# Nanobody mutations against an Actinomycetota DNA-binding protein

The target is a DNA-binding protein from Actinomycetota, or possibly one domain of it.

Target sequence: MQTEIVRSWLTYKEAEQLVGLSRTTLWKLIGSGELEHRRVGRAVRINRESLEAYMRGEPAGSGGNSNDIEG

Starting nanobody, numbered sequentially along the chain: QVQLQESGGGLVQPGGSLRLSCSASGSTSSIFPMGWYRQALGKQRELVANIADGGTTIYIDSVKGRFTISRDNAKNMVYLQMNSLKPEDTAVYFCNALVDSDDEDVDMEDYWGQGTQVTVSS

Every structure and every effect on binding described here is a computational prediction, not a measurement.

## Glu109Gln

Glu109Gln in the binder's CDR3 is a predicted loss for binding. It removes a negative charge while keeping the side chain's size. Neither the starting design nor this mutant docks reliably, so contacts cannot explain the difference. The starting design remains the current lead.

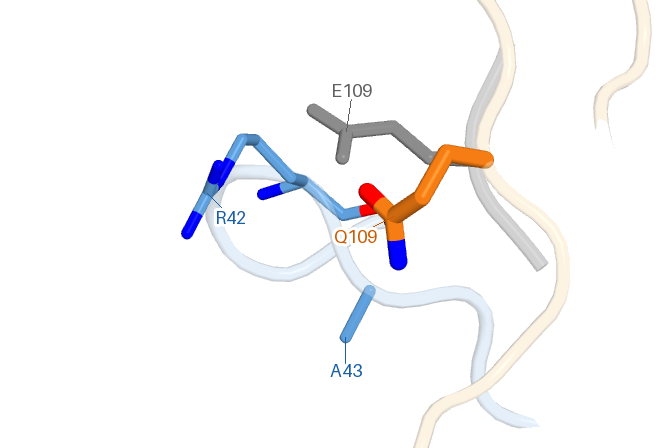
Glu109Gln near target Arg42 and Ala43, with the old side chain in gray, the new one in orange and target residues in blue. Each close-up shows one of several predicted models, with close polar atoms joined by dashes; the discussion ignores those that don't recur across predictions.

## Asn50Ser

Here Asn50Ser, in CDR2, raises predicted binding sharply. The binder now takes up a defined pose, with Ser50 against target Trp27. Serine is shorter than asparagine and plausibly leaves room for the bulky indole ring on this target helix. The mutant becomes the current lead.

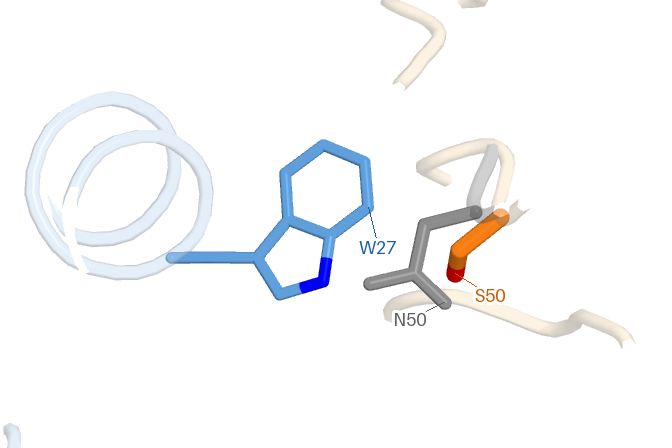
Asn50Ser beside target Trp27, with the old binder laid onto the new pose.

## Asp105Tyr and Asp107Glu

The Asp105Tyr and Asp107Glu form of the binder is predicted to grip the target far less tightly. In CDR3, Tyr105 keeps the backbone hydrogen bond to target Arg45 and adds contact with target Ala43. Glu107 still lies against target Thr11 and Tyr12, and hydrogen bonds to the target backbone at Lys13 as well as Tyr12.

The pose shifts, however. Binder Leu47, Ala52 and Asn96 gain contacts, while binder Phe32 leaves target Arg23, Thr24 and Trp27. Losing that aromatic packing may outweigh the gains. Neither mutation is kept.

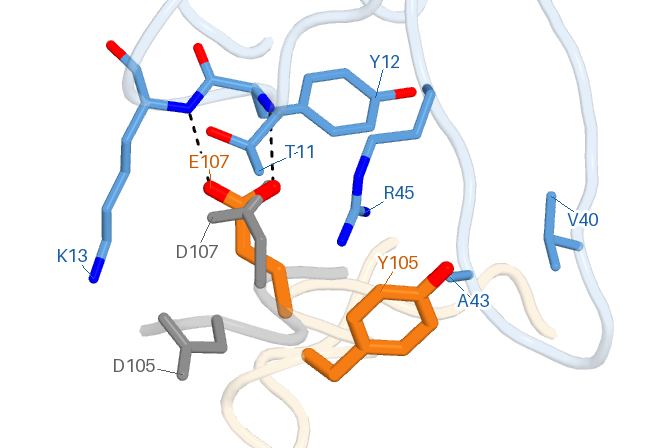
Asp105Tyr and Asp107Glu with target Thr11, Tyr12, Lys13, Ala43 and Arg45.

## Asp110Gln and Tyr111Leu

Compared with the current lead, Asp110Gln with Tyr111Leu in CDR3 produces much looser modelled binding. In the lead, Asp110 forms a salt bridge with target Arg39 and a backbone hydrogen bond with target Arg42, against which binder Tyr111 rests. The mutant gives up both the charge and the aromatic ring and has no dependable pose. The two effects cannot be separated, and the pair is dropped.

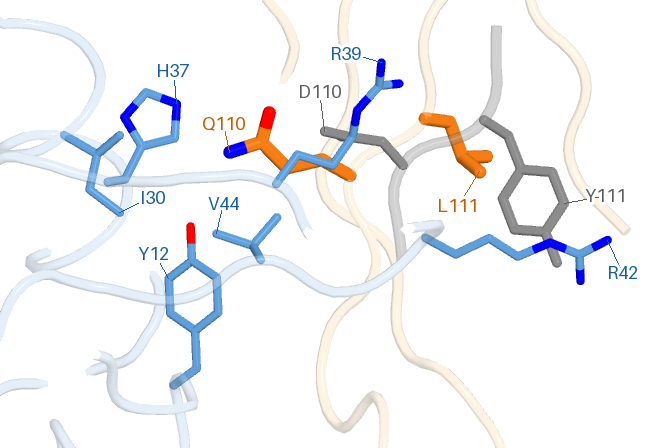
Asp110Gln and Tyr111Leu with target Arg39, Arg42 and Val44.

## Glu104Pro and Asp110Met

Together, the CDR3 mutations Glu104Pro and Asp110Met boost predicted affinity for the target. Glu104 has no stable contact, and Pro104 only grazes target Thr11. Met110 gives up the salt bridge to target Arg39 but still packs there, keeps the backbone bond to target Arg42 and reaches target Val44.

A flexible hydrophobic side chain may suit this strand surface, and proline may stiffen the loop, but this mutant cannot apportion the credit. Both mutations enter the current lead.

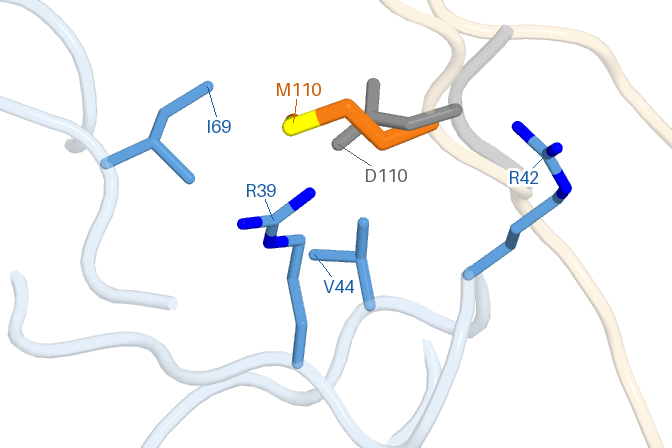
Asp110Met among target Arg39, Arg42 and Val44.

## Val106Tyr

Val106Tyr seems to diminish computed affinity greatly. In CDR3, Val106 makes a backbone hydrogen bond to target Arg45, whereas Tyr106 merely brushes target Ala43 and Arg45. Binder Thr56 also loses contact with target Trp27. The larger ring probably keeps the loop from lying close along the target strand, and valine stays.

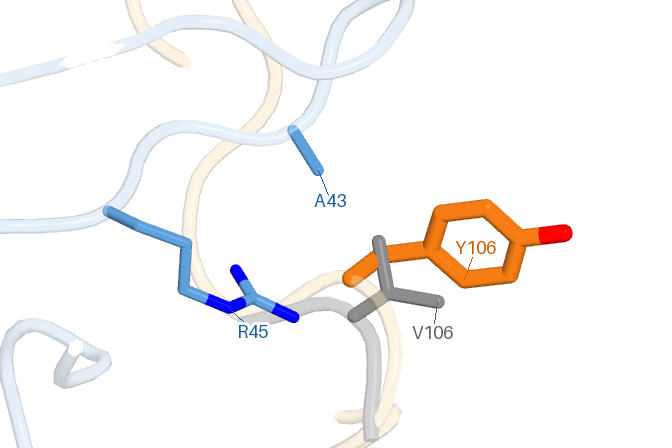
Val106Tyr beside target Ala43 and Arg45.

## Phe32Arg

Phe32Arg in CDR1 is a large predicted loss for binding. Phe32 lies across target Arg23, Thr24 and Trp27, and with arginine there the binder cannot be placed with confidence. The mutation removes a flat hydrophobic face and would put positive charge near target Arg23, either of which could be costly. The lead keeps Phe32.

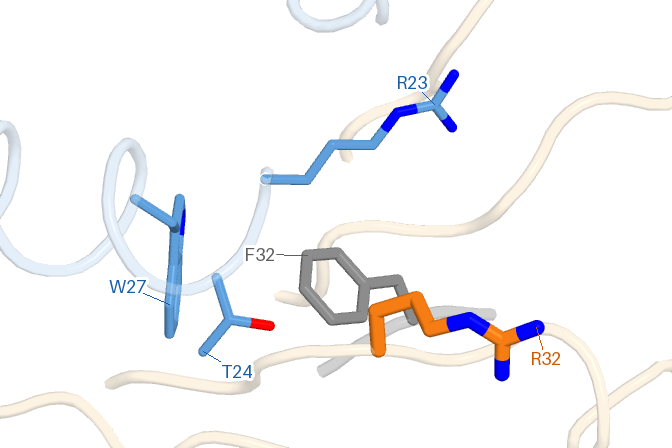
Phe32Arg with target Arg23, Thr24 and Trp27.

## Asp107Ser and Met108Leu

Here Asp107Ser with Met108Leu lowers predicted binding steeply. In the lead's CDR3, Asp107 touches target Thr11 and Tyr12, hydrogen bonds to the Tyr12 backbone and forms a salt bridge with target Lys13. Met108 sits against target Tyr12 and Arg23 and pairs its backbone with target Val44.

The mutant has no reliable pose. Serine lacks the charge and leucine is branched and shorter than methionine, so either could contribute. Neither is carried forward.

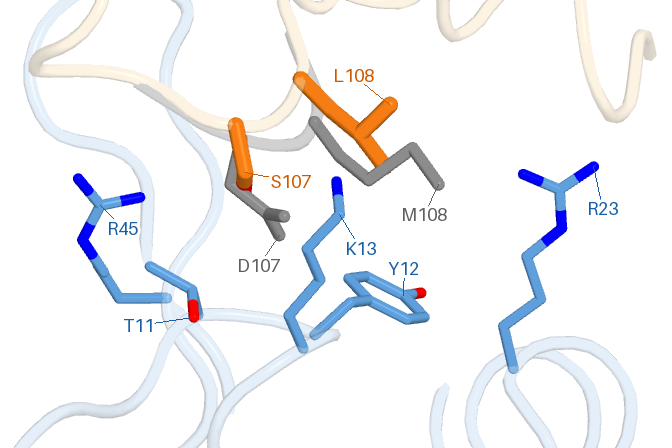
Asp107Ser and Met108Leu laid onto the earlier pose, near target Thr11, Tyr12, Lys13 and Arg23.

## Leu98Arg

The Leu98Arg form of the binder is expected to hold the target much less tightly. Leu98, in CDR3, rests against target Tyr12. The mutant adopts a different pose, in which Arg98 hydrogen bonds to the backbone of target Gln17 and Leu18 and touches target Gly20. A long, charged side chain apparently fits poorly in the original arrangement, and the lead is unchanged.

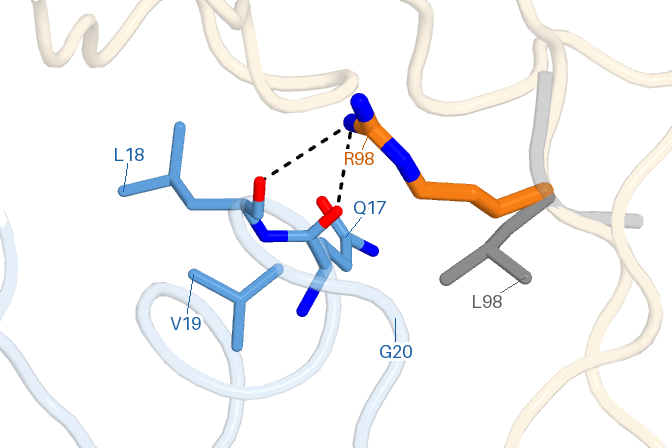
Leu98Arg near target Gln17, Leu18 and Gly20, with the old binder laid onto the new pose.

## Ala52Asp

Ala52Asp in CDR2, set against the current lead, gives far looser predicted binding. Ala52 contacts target Trp27, while Asp52 finds no lasting partner. As the pose shifts, binder Tyr37 and Asn96 reach that tryptophan, but binder Phe32 loses target Thr24 and Trp27, and binder Leu47 loses target Gly31. A carboxylate is probably costly to bury against the indole. Alanine stays.

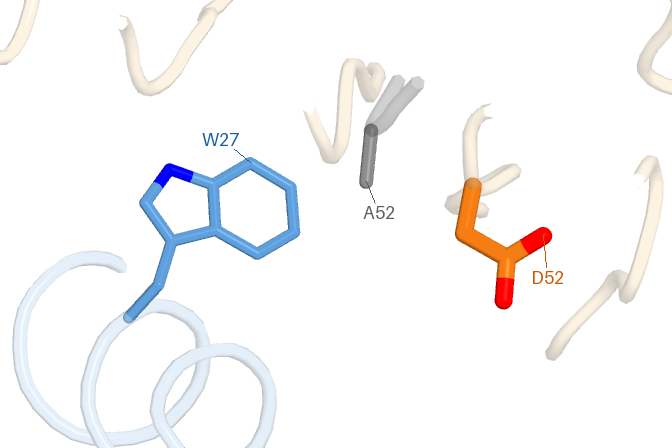
Ala52Asp beside target Trp27.

## Phe32Gly and Ile51Val

The Phe32Gly and Ile51Val mutations severely compromise predicted affinity. Position 51 in CDR2 only skims target Trp27 with either side chain, while Gly32 loses all the packing of the phenylalanine ring. Binder Asp53 also loses its salt bridge to target Arg23, and binder Thr56 leaves target Thr24. The missing ring is the likelier cause, though it is not tested alone here. Both mutations are discarded.

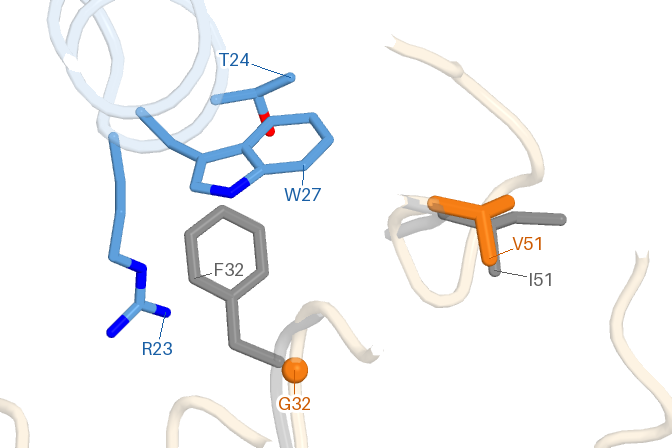
Phe32Gly and Ile51Val with target Arg23, Thr24 and Trp27.

## Ile58Leu

Ile58Leu appears to weaken modelled affinity greatly. In CDR2, Ile58 spans target Trp27 and Lys28, but Leu58 retains only the lysine. The pose moves, so that binder Tyr37 and Val106 gain contacts while binder Leu47, Ala52 and Asp53 lose their hold on target Gly31, Trp27 and Arg23, respectively. Since the two side chains are isomers, the position of the branch seems to matter beside the tryptophan. Ile58 is retained.

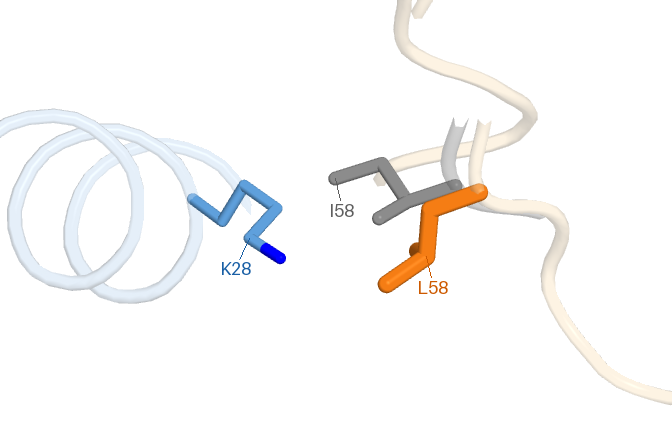
Ile58Leu near target Lys28, with the old binder laid onto the new pose.

## Asp107Glu

Asp107Glu on its own is a major loss for computed binding. The charge is preserved, yet the mutant has no well-defined pose. One extra methylene may spoil the spacing that lets aspartate engage both the backbone of target Tyr12 and the side chain of target Lys13. This mutation may therefore have contributed to the earlier loss alongside Asp105Tyr. It is not kept.

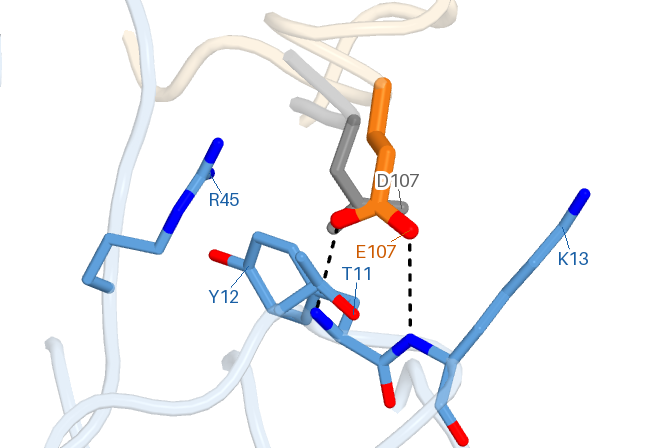
Asp107Glu with target Thr11, Tyr12, Lys13 and Arg45.

## Met110Tyr

Here Met110Tyr lowers expected binding by a wide margin. Met110 fits against target Arg39 and Val44, whereas the tyrosine mutant does not dock convincingly. A rigid ring may be too bulky for a site that accepts both aspartate and flexible methionine. The lead keeps Met110.

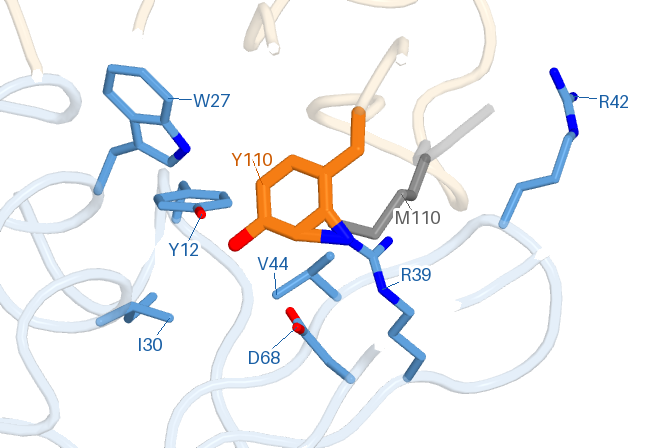
Met110Tyr with target Arg39, Arg42, Val44 and surrounding residues.

## Asp107Ile

The Asp107Ile form is predicted to grip the target far more weakly. Isoleucine's side chain can supply neither the hydrogen bond to target Tyr12 nor the salt bridge to target Lys13, and no trustworthy pose emerges. Together with the glutamate and serine mutants, this suggests that the site favors a side chain both short and acidic. Asp107 stays.

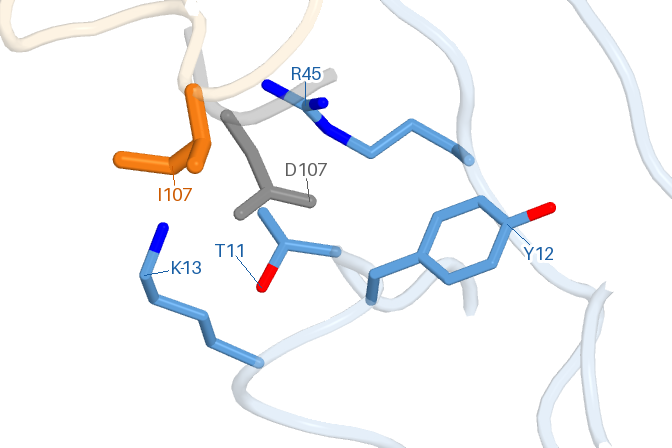
Asp107Ile laid onto the earlier pose, near target Thr11, Tyr12 and Lys13.

## Ala52Asp and Met108Leu

Relative to the current lead, Ala52Asp with Met108Leu produces much looser predicted binding. The pair alters both the CDR2 contact with target Trp27 and the CDR3 contact with target Tyr12 and Arg23, and the binder's placement becomes uncertain. Ala52Asp is already very costly alone, so the effect of Met108Leu remains unresolved. Neither is adopted.

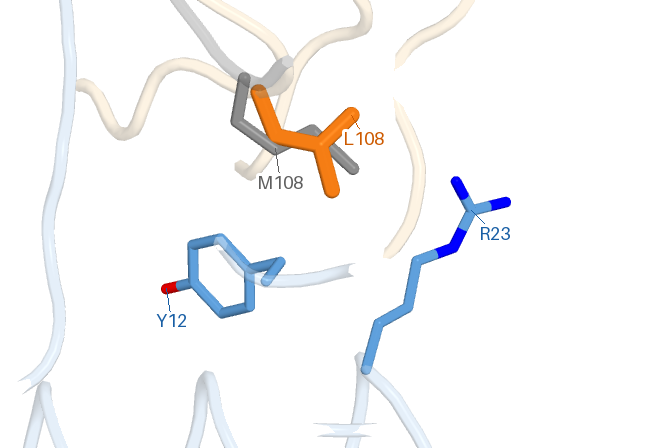
Met108Leu beside target Tyr12 and Arg23.

## Pro33Ala

The Pro33Ala mutation in CDR1 boosts predicted affinity for the target. Both residues touch target Trp27, and the mutant even loses the salt bridge from binder Asp53 to target Arg23 and the packing of binder Leu98 against target Tyr12. The contacts thus do not explain the gain, though removing proline's ring might let the backbone settle more comfortably. This mutant becomes the current lead.

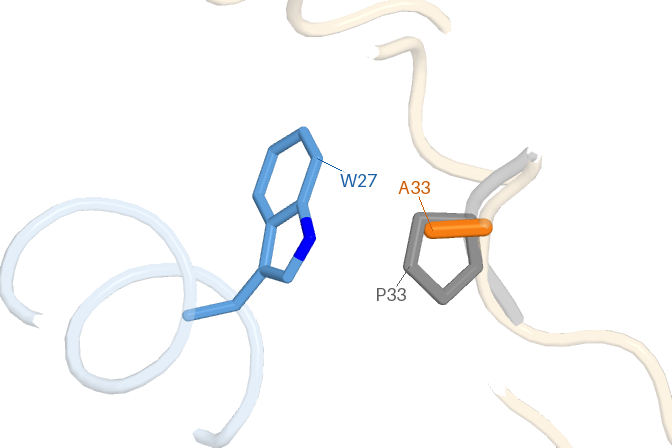
Pro33Ala beside target Trp27.

## Thr57Ile and Met110Asp

Thr57Ile with Met110Asp seems to leave predicted affinity about intact. Position 57 in CDR2 makes no consistent contact in either form. Asp110 regains the salt bridge to target Arg39, loses target Val44 and keeps the backbone bond to target Arg42. Charge pairing may roughly replace hydrophobic packing, although an offsetting effect of Ile57 cannot be excluded. The current lead stands.

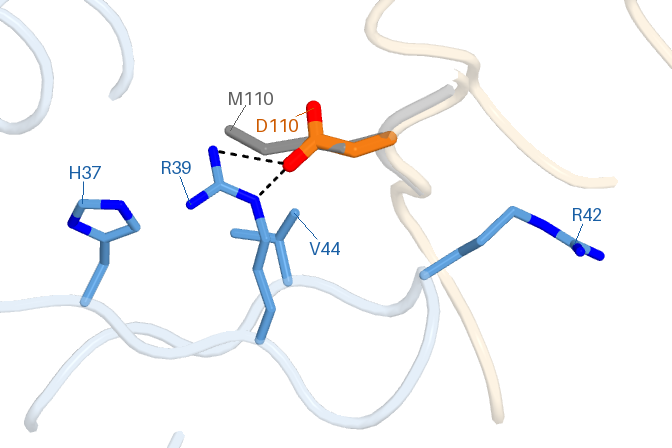
Met110Asp with target His37, Arg39, Arg42 and Val44.

## Phe32Trp and Asp100Tyr

Phe32Trp with Asp100Tyr is a predicted loss for binding. Trp32 covers the same target residues as phenylalanine, while Tyr100 in CDR3 replaces a salt bridge to target Arg23 with a hydrogen bond. Binder Leu98 and Val106 gain packing, and binder Thr56 loses target Lys28. Binder Asp107 trades packing against target Tyr12 for a bond to the backbone of target Lys13.

The lost charge pair or the larger ring could be responsible, and neither mutation is kept.

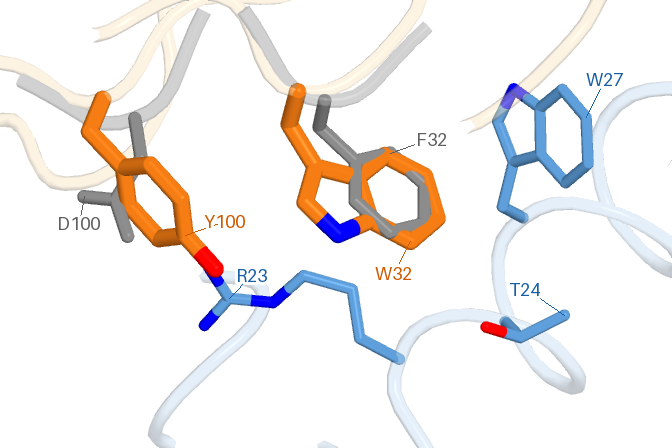
Phe32Trp and Asp100Tyr with target Arg23, Thr24 and Trp27.

## The design with Pro33Ala, Asn50Ser, Glu104Pro and Asp110Met

The best design overall carries these four mutations. It is predicted to bind far better than the starting nanobody, with moderate confidence in the modelled interface.

Final sequence: QVQLQESGGGLVQPGGSLRLSCSASGSTSSIFAMGWYRQALGKQRELVASIADGGTTIYIDSVKGRFTISRDNAKNMVYLQMNSLKPEDTAVYFCNALVDSDDPDVDMEMYWGQGTQVTVSS

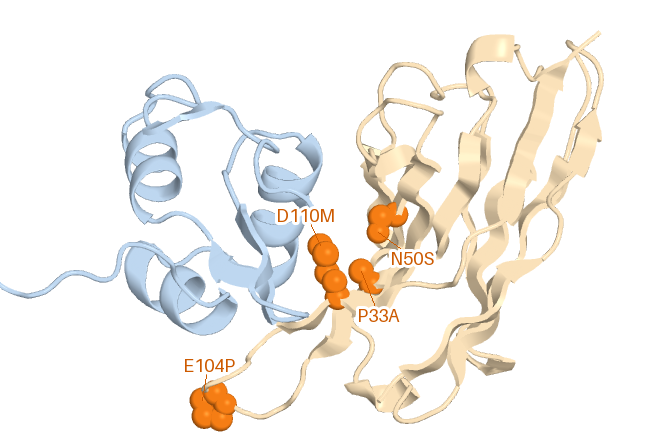
The whole complex, with the target in pale blue, the binder in pale orange and side chains that differ from the start as orange spheres.

## What this target wants from a binder

The predictions favor a close fit around target Trp27. On the binder, that means small, uncharged residues at 33, 50 and 52, with Phe32 lying across the target helix and the beta-branched Thr56 and Ile58 reaching target Lys28. Binder Asp100 supplies a countercharge for target Arg23, and framework Leu47 and Trp112 meet target Gly31 and Arg39, respectively.

They also favor a CDR3 that runs along target residues 42 to 45, held by backbone hydrogen bonds from binder positions 105, 106, 108 and 110. Aspartate is preferred at binder position 107, beside target Thr11 and Tyr12. Binder Met108 and Tyr111 provide packing, though neither is varied alone. Position 110 appears to accept methionine or aspartate, and the gain with Pro104 is seen only together with Met110.

The predictions argue against charge at binder positions 52 and 98, tyrosine at 106 or 110, and loss of the aromatic ring at 32. Conservative swaps also call for care, since Ile58Leu and Asp107Glu each carry a large predicted cost.